A surface built from helices and loops poses a mixed chemical problem. Its hydrocarbon patches lie among amides and charged groups, so a binder must cover the former without stripping the latter of water and leaving them unpaired. Here the surface belongs to a PAS domain S-box protein from Nostocales, possibly a single domain of it, and the binder is a nanobody.

The target sequence is: MCLELEPSQNILQSGQNQTLKSVKIDAKILQSLQLMLRGDRVAFVELIECYLTETPRLVQDISTAITTQDAQTLLNTAHQLKSSSASVGAIALAQLCKVLEAQGCSSKLENSLELISQLYQEYEQVKTALEKELAKEIP

The starting nanobody is: EVQLVESGGGVVQPGGSLRLSCVASRITVSDEAMAWYRQTPGNQRDWLATILELGYLIYADSVKGRFTVSRDNAKNTVYLQMNSLRPEDTALYYCRDLLKDYWGQGTLVTVSS

Backbone model:
């Protein structure tokens, strides 16, 4: 059973001077998730595995929505992936989903084609980083 | 209207370096997702790198380790530092505001063989 955690509304805020960031997973958000689960390592592993299991489908659905010019599916699926990515600390992926969500709202989907490669690239980096976190939890 | 103006292109020998600039008007680059692309004749535009609102960086595998994106919020400018340039890096380079979907006119980089 996959959990869809509600992201903090302030997690994607902009307009502040920010240092440049190459990390793929925000450690503070991941720690907050572990605290919310009261240190239950099994629940933490299951939540991350659920995210990793469901996200390839969401990424593919976004890609298909762009190539078939399905603005509604793009909007809804990008919104879902944005929320789930923010919840696991994948903030760069969540921000990319915010861009994709805006593309679905504007109905300019042919301009979104180049974003597909960015989406797959960022997801692969997030997957690698989360798998490292799961490895820390193996007894 | 949003304008993005690229500059810094030119001719450089293989192994050389260039820094491209993208100066924005009517937007604040730190509030946007900004990206660099390049295009060779007869091909689609290739994505190179993105800098997101909160300063997160995403690089295409083809340029990771050689190209670096940065920005200067006081100058409202995004940079692409290109090192270890190769003849296959010869292209027209564009910056793009991903959220508002604006493109610059491009700056030409030529790496002579």
């Amino acid at each position: 059973m996959c959990l869809e955690l509600e992201p903090s509304q302030n997690i994607l805020q902009s307009g502040q001077n920010q240092t440049l960031k190459s990390v793929k997973i925000d450690a503070k958000i991941l720690q907050s998730l572990q605290l919310m689960l009261r240190g239950d390592r099994v629940a933490f592993v299951e939540l991350i595995e659920c995210y990793l299991t469901e996200t390839p489908r969401l990424v593919q659905d976004i890609s298909t929505a762009i190539t078939t010019q399905d603005a509604q599916t793009l909007l809804n699926t990008a919104h879902q992936l944005k929320s789930s990515s923010a919840s696991v600390g994948a903030i760069a992926l969540a921000q990319l989903c915010k861009v994709l969500e805006a593309q679905g709202c504007s109905s300019k989907l042919e301009n979104s084609l180049e974003l597909i490669s960015q989406l797959y690239q960022e997801y692969e980096q997030v997957k690698t980083a989360l798998e490292k976190e799961l490895a820390k939890e193996i007894p | 209207e949003v304008q993005l103006v690229e500059s810094g292109g030119g001719v450089v020998q293989p192994g050389g370096s260039l820094r491209l600039s993208c100066v924005a008007s009517r937007i604040t680059v730190s509030d946007e997702a900004m990206a660099w692309y390049r295009q060779t004749p007869g091909n689609q535009r290739d994505w190179l790198a993105t800098i997101l609102e909160l300063g997160y960086l995403i690089y295409a595998d083809s340029v990771k380790g050689r190209f670096t994106v940065s920005r200067d919020n006081a100058k409202n400018t995004v940079y692409l530092q290109m090192n270890s340039l190769r003849p296959e890096d010869t292209a027209l380079y564009y910056c793009r505001d991903l959220l508002k979907d604006y493109w610059g006119q491009g700056t030409l980089v030529t790496v002579s063989s």

However plausible they seem, all structures and binding effects described here are computed rather than measured. Residues are numbered sequentially along each chain, not by an antibody scheme. Each step alters the best design so far, called the template, and is judged against it.

The first step is L57W, in CDR2, where the binder's Leu57 rests on target Leu20 and forms backbone hydrogen bonds to Lys21 and Lys24. Swapped into the template, the replacement is predicted to impair binding. The variant cannot be placed reliably on the target, so the cause is unclear, and leucine stays.

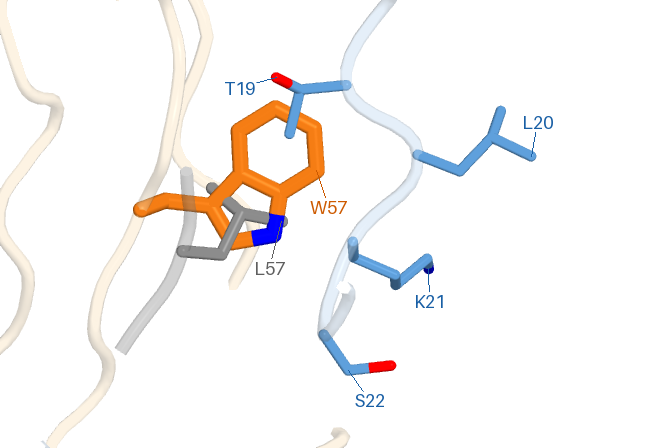
L57W beside target Leu20, Lys21 and Ser22, with the old side chain gray, the new one orange and target residues blue. Throughout, dashed lines are the polar contacts of just the one model drawn; the text counts only contacts that most of the models share.

The next step pairs L54E in CDR2 with L98E in CDR3. Leu54 contacts target Gln95 by packing and a backbone hydrogen bond, while Leu98 lies on target Leu115 and bonds through its backbone to Gln103. So edited, the binder is expected to bind more strongly, and it becomes the template. The Glu54 backbone now bonds to target Lys21, and Glu98 keeps its predecessor's contacts while adding a hydrogen bond to Gln118. Binder Tyr59 loses its bond to target Gln121. Glutamate may suit position 98 by offering both methylenes and a polar tip, but neither replacement can be credited alone.

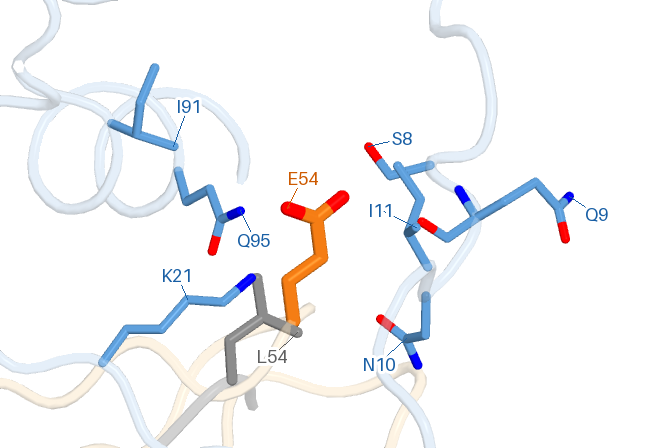
L54E with target Lys21, Ile91 and Gln95.

L57T puts a small hydroxyl-bearing residue where leucine covers target Leu20 and pairs with the Lys21 backbone. Predicted affinity falls, and the template stands. Thr57 adds hydrogen bonds to target Lys21 and Lys24 but leaves Leu20, and binder residues 54 to 56 lose their contacts with Lys21. The new bonds apparently do not repay that disturbance.

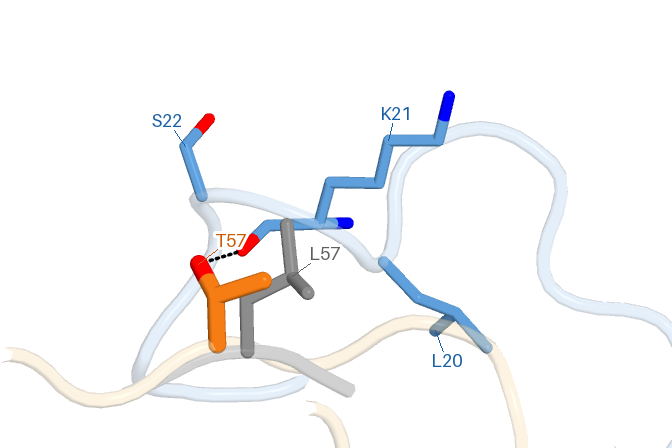
L57T beside target Leu20, Lys21 and Ser22.

E54G removes the side chain of a residue whose backbone bonds to target Lys21. When its binding is modelled, the variant holds less strongly than the template and is set aside. Glycine keeps the bond, so the contacts do not explain the loss, although greater loop flexibility might.

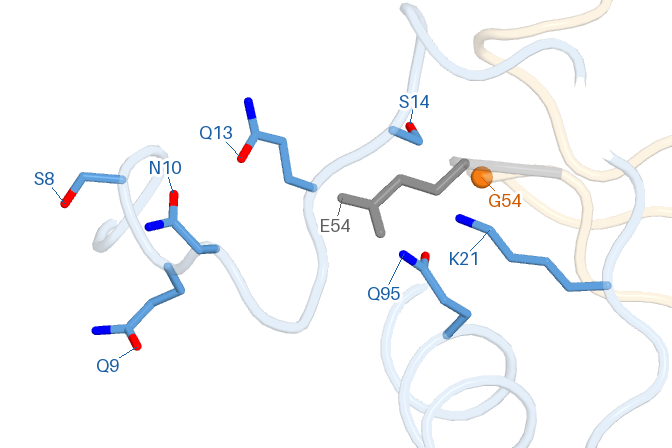
E54G with target Gln13, Lys21 and Gln95.

Y56D exchanges a CDR2 ring, lying against target Lys21, Ile91 and Ala92, for a short carboxylate. The predicted direction of binding is steeply downward, and tyrosine is retained. No dependable model of the complex emerges, but a charged group is probably a poor cover for this largely nonpolar patch.

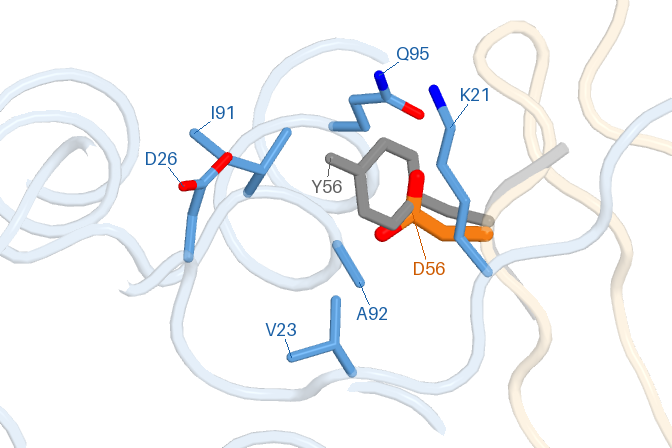
Y56D laid onto the earlier design's pose, near target Lys21, Asp26, Ile91 and Ala92.

L52F enlarges a CDR2 side chain that touches target Ala92 and Gln95. Introduced into the template, it boosts predicted binding and is carried forward. Phe52 lies across target Gln95 and Leu96, while binder Tyr56 gains a hydrogen bond to target Asp26. The broader ring plausibly covers the helix more fully than leucine does.

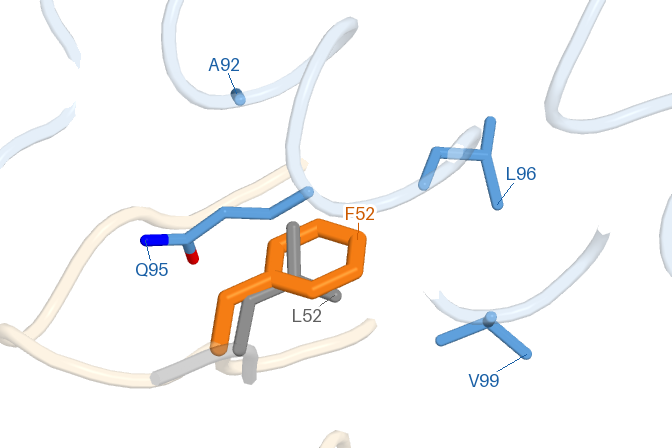
L52F against target Ala92, Gln95, Leu96 and Val99.

Y56F and L57I come together. Tyr56 touches target Lys21, Ile91 and Ala92 and bonds to Asp26, while Leu57 meets target Leu20 and the Lys21 backbone. With both replacements, the binder is expected to bind far less strongly, and neither is kept. Phe56 contacts target Leu20, Ile91 and Ala92 but cannot bond to Asp26, and Ile57 moves its packing to Lys21. Binder Gly55 loses its bond to Lys21, and binder Glu98 leaves target Leu115. The missing hydroxyl, the altered branching or both could be responsible.

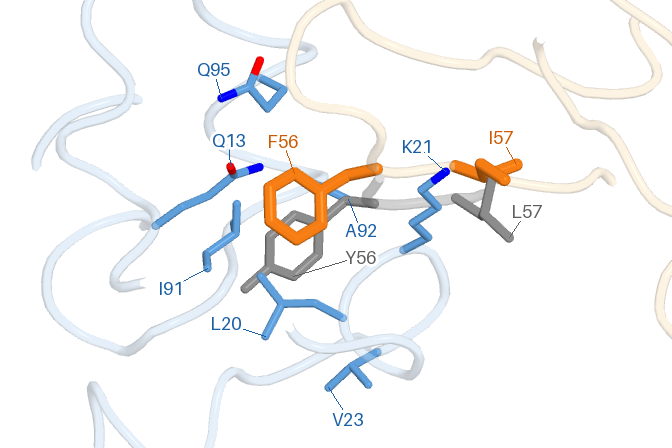
Y56F and L57I among target Leu20, Lys21, Ile91 and Ala92.

F52L and Y56S replace both the ring on target Gln95 and Leu96 and the ring that reaches Lys21, Asp26, Ile91 and Ala92. Computed affinity drops sharply, leaving the template unchanged. The variant has no trustworthy binding geometry. Leucine has already proved the less favored residue at 52, and serine probably compounds the loss of aromatic surface.

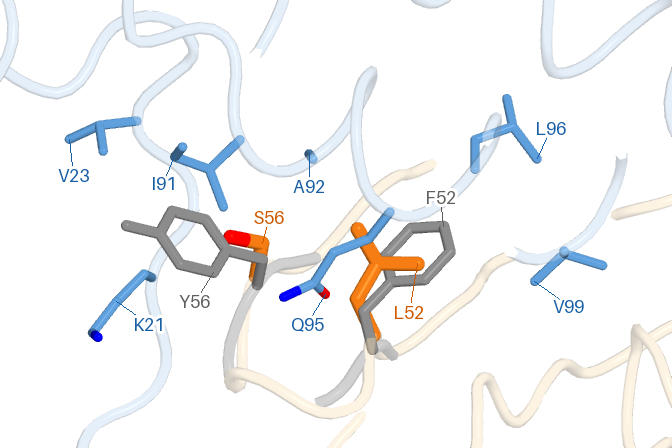
F52L and Y56S laid onto the earlier design's pose, near target Ile91, Ala92, Gln95 and Leu96.

E53R reverses the charge of a CDR2 residue that forms a salt bridge with target Lys98. Assessed for binding, the variant is predicted to be weaker than the template and is dropped. The nanobody docks differently, with Arg53 against target Cys50. Repulsion between arginine and lysine may disfavor the original arrangement.

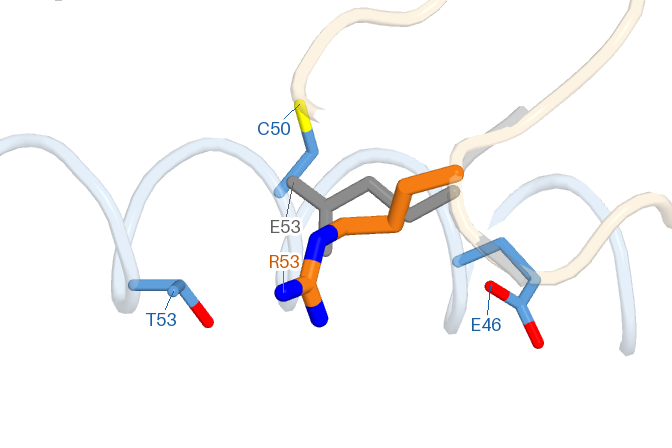
E53R with the old binder laid onto the new pose, near target Glu46, Cys50 and Thr53.

F52V substitutes a small branched side chain for the ring on target Gln95 and Leu96. Modelled binding moves far downward, so phenylalanine remains. Val52 reaches only Gln95. The order of valine, leucine and phenylalanine suggests that this position rewards nonpolar reach.

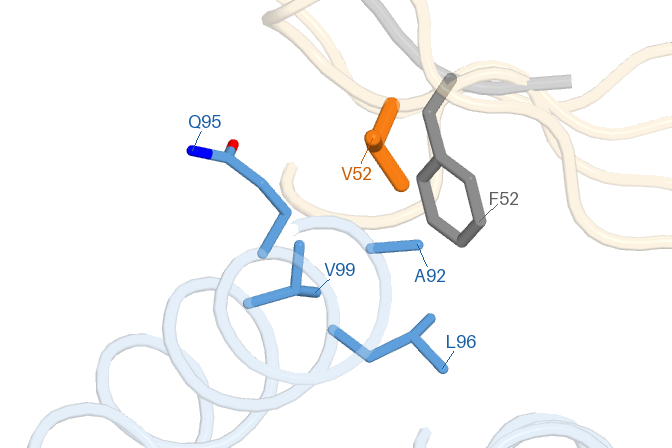
F52V against target Ala92, Gln95, Leu96 and Val99.

I58M gives a longer, unbranched side chain to a CDR2 position resting on target Glu122. Placed in the template, it leaves predicted binding about the same and is not adopted. Met58 additionally reaches target Ala92 and Leu96, and binder residues 57, 98 and 99 gain packing. However, binder Thr50 and Asp61 lose hydrogen bonds to target Gln118 and Gln121, respectively, and Glu98 leaves target Leu115. Gains and losses seem to cancel.

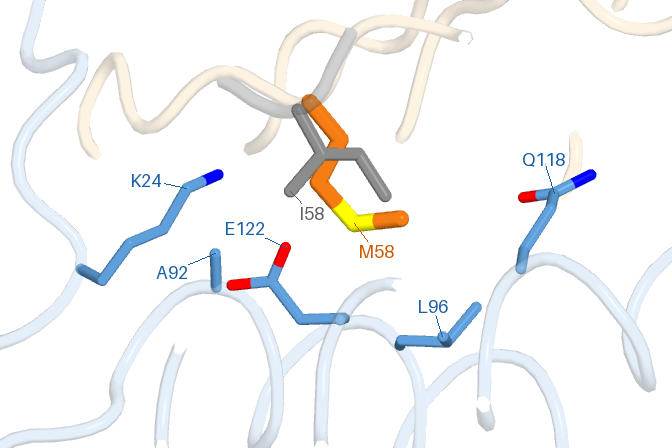
I58M among target Ala92, Leu96, Gln118 and Glu122.

Y56F now comes alone, removing the hydroxyl from the residue that bonds to target Asp26 and covers Lys21, Ile91 and Ala92. Edited in this way, the binder is expected to bind less strongly, and tyrosine stays. Phe56 touches target Ile91, Ala92 and Gln95 without the Asp26 bond, and binder Leu99 gains contact with target Gln103. The hydroxyl appears useful in this template, and the larger loss alongside L57I suggests that isoleucine carries a cost in that pair.

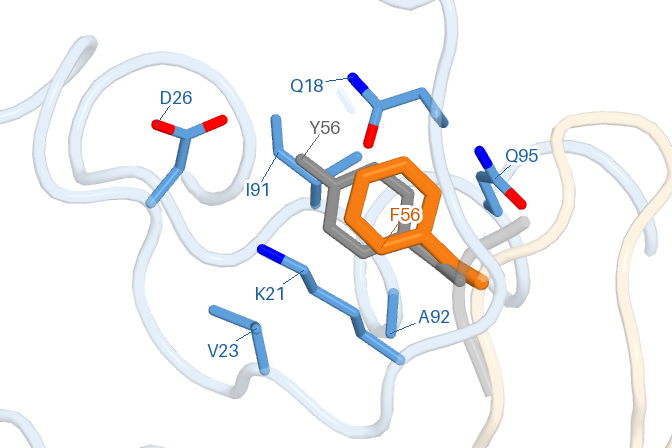
Y56F with target Asp26, Ile91, Ala92 and Gln95.

E53Q and L99I neutralize the partner of target Lys98 and reshape a CDR3 residue that only grazes target Val99, Ala102 and Gln103. Predicted affinity is much lower, and the pair is discarded. Gln53 holds Lys98 by a hydrogen bond instead of a salt bridge, and Ile99 settles on target Val99. Lost charge attraction would agree with E53R, although the two replacements are not separated here.

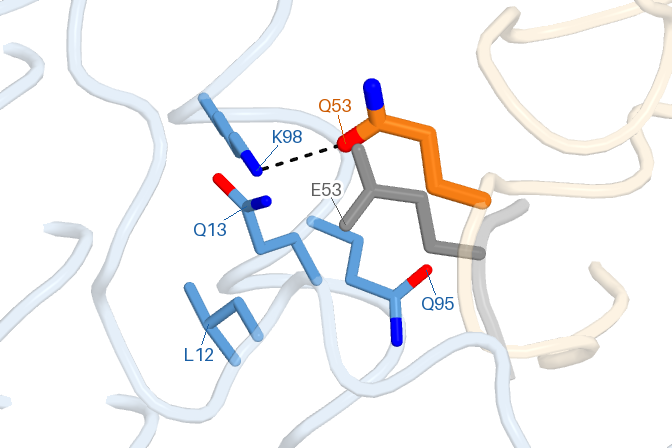
E53Q with target Gln95 and Lys98.

L57W returns, now in a template carrying Phe52, Glu54 and Glu98, where leucine still meets target Leu20 and the Lys21 backbone. Modelled against the target, this variant binds more strongly and becomes the template. Trp57 preserves the backbone pairing and lies on target Ser22, while binder Tyr59 gains packing against target Lys24 and Gln125. Since the same replacement is unfavorable in the starting design, the intervening changes presumably let the loop accommodate the indole.

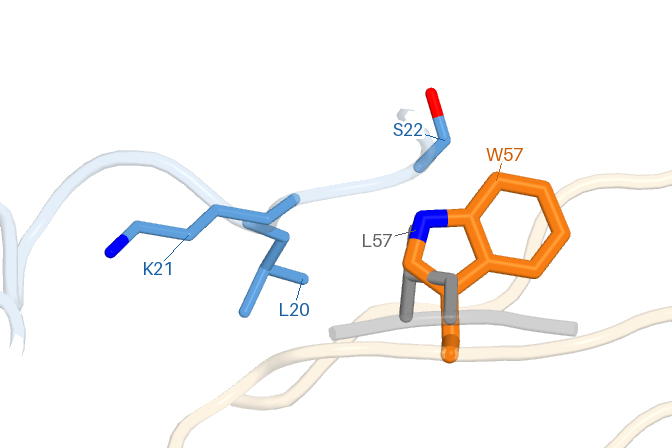
L57W beside target Leu20, Lys21 and Ser22.

I58M is also repeated, with Ile58 now next to Trp57 and touching target Ala92 and Glu122. The computed direction is sharply downward, and isoleucine is kept. Met58 meets target Leu96, Gln118 and Glu122. Binder residues 52, 53 and 59 gain contacts, but Trp47, Thr50 and Phe52 lose theirs with target Gln121, Gln118 and Val99, respectively. With tryptophan beside it, methionine may no longer fit without displacing its neighbors.

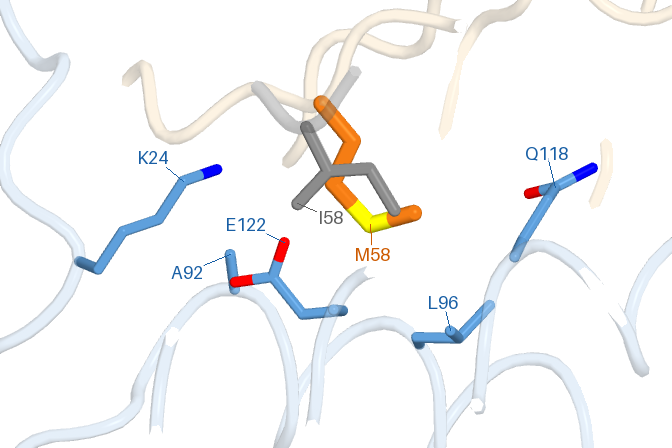
I58M with target Ala92, Leu96, Gln118 and Glu122.

E98D shortens the CDR3 acid that lies on target Leu115 and bonds to Gln118 and, through its backbone, Gln103. Swapped into the template, it improves predicted binding and is retained. Asp98 keeps the Leu115 and Gln118 contacts, while binder Leu99 takes over the backbone bond to Gln103 and leaves target Ala102. The shorter acid may do the same work with less flexibility to surrender. Binder Tyr56 loses its bond to target Asp26, so that bond seems dispensable here.

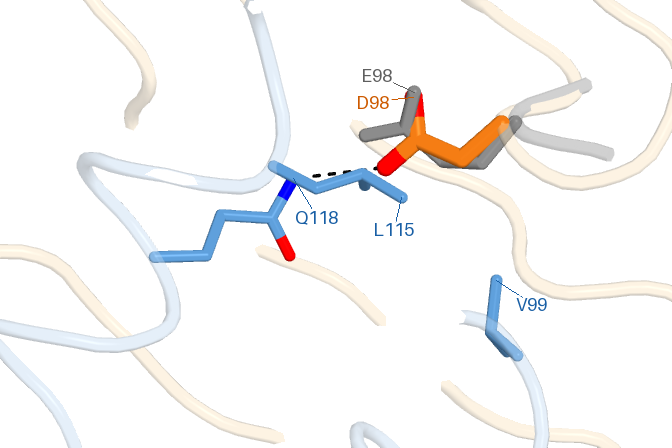
E98D with target Val99, Leu115 and Gln118.

D101Y places a ring in CDR3 where aspartate touches and hydrogen-bonds to target Asn111. Predicted affinity is essentially level, and the template stands. Tyr101 rests on target Gln103 and Asn111 without the hydrogen bond, apparently an even trade.

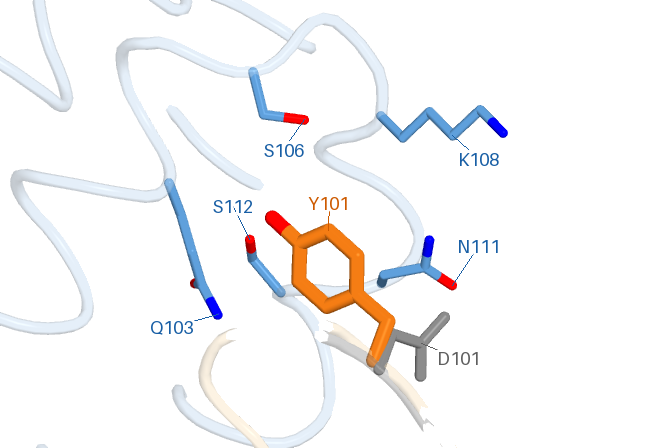
D101Y with target Gln103 and Asn111.

The best design overall carries L52F, L54E, L57W and L98D. Its complex is modelled with confidence, and it is predicted to bind far better than the starting nanobody.

Its sequence is: EVQLVESGGGVVQPGGSLRLSCVASRITVSDEAMAWYRQTPGNQRDWLATIFEEGYWIYADSVKGRFTVSRDNAKNTVYLQMNSLRPEDTALYYCRDDLKDYWGQGTLVTVSS

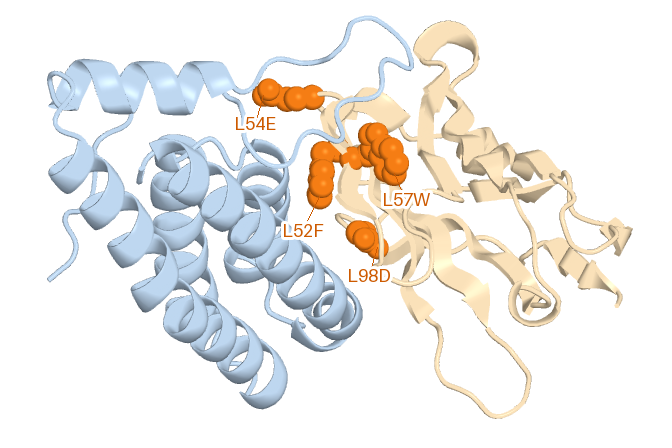
The final complex, with the target pale blue, the binder pale orange and side chains that differ from the start as orange spheres.

The predictions favor a binder that brings aromatic CDR2 side chains to this target: Phe52 on target Gln95, Leu96 and Val99, Tyr56 on Ile91, Ala92 and Gln95, and Trp57 on Lys21 and Ser22, though tryptophan helps only after the earlier replacements. They also favor acids, with Glu53 opposite target Lys98, a short Asp98 beside target Leu115 and Gln118, and glutamate over glycine at 54. Binder Tyr37, Trp47, Thr50 and Arg96, never varied, complete the contact with the target helix spanning Asn111 to Gln121, while position 101 accepts aspartate or tyrosine. The changes to avoid, on these predictions, are smaller side chains at 52 or 56, loss of the negative charge at 53, threonine and probably isoleucine at 57, and methionine at 58 beside Trp57.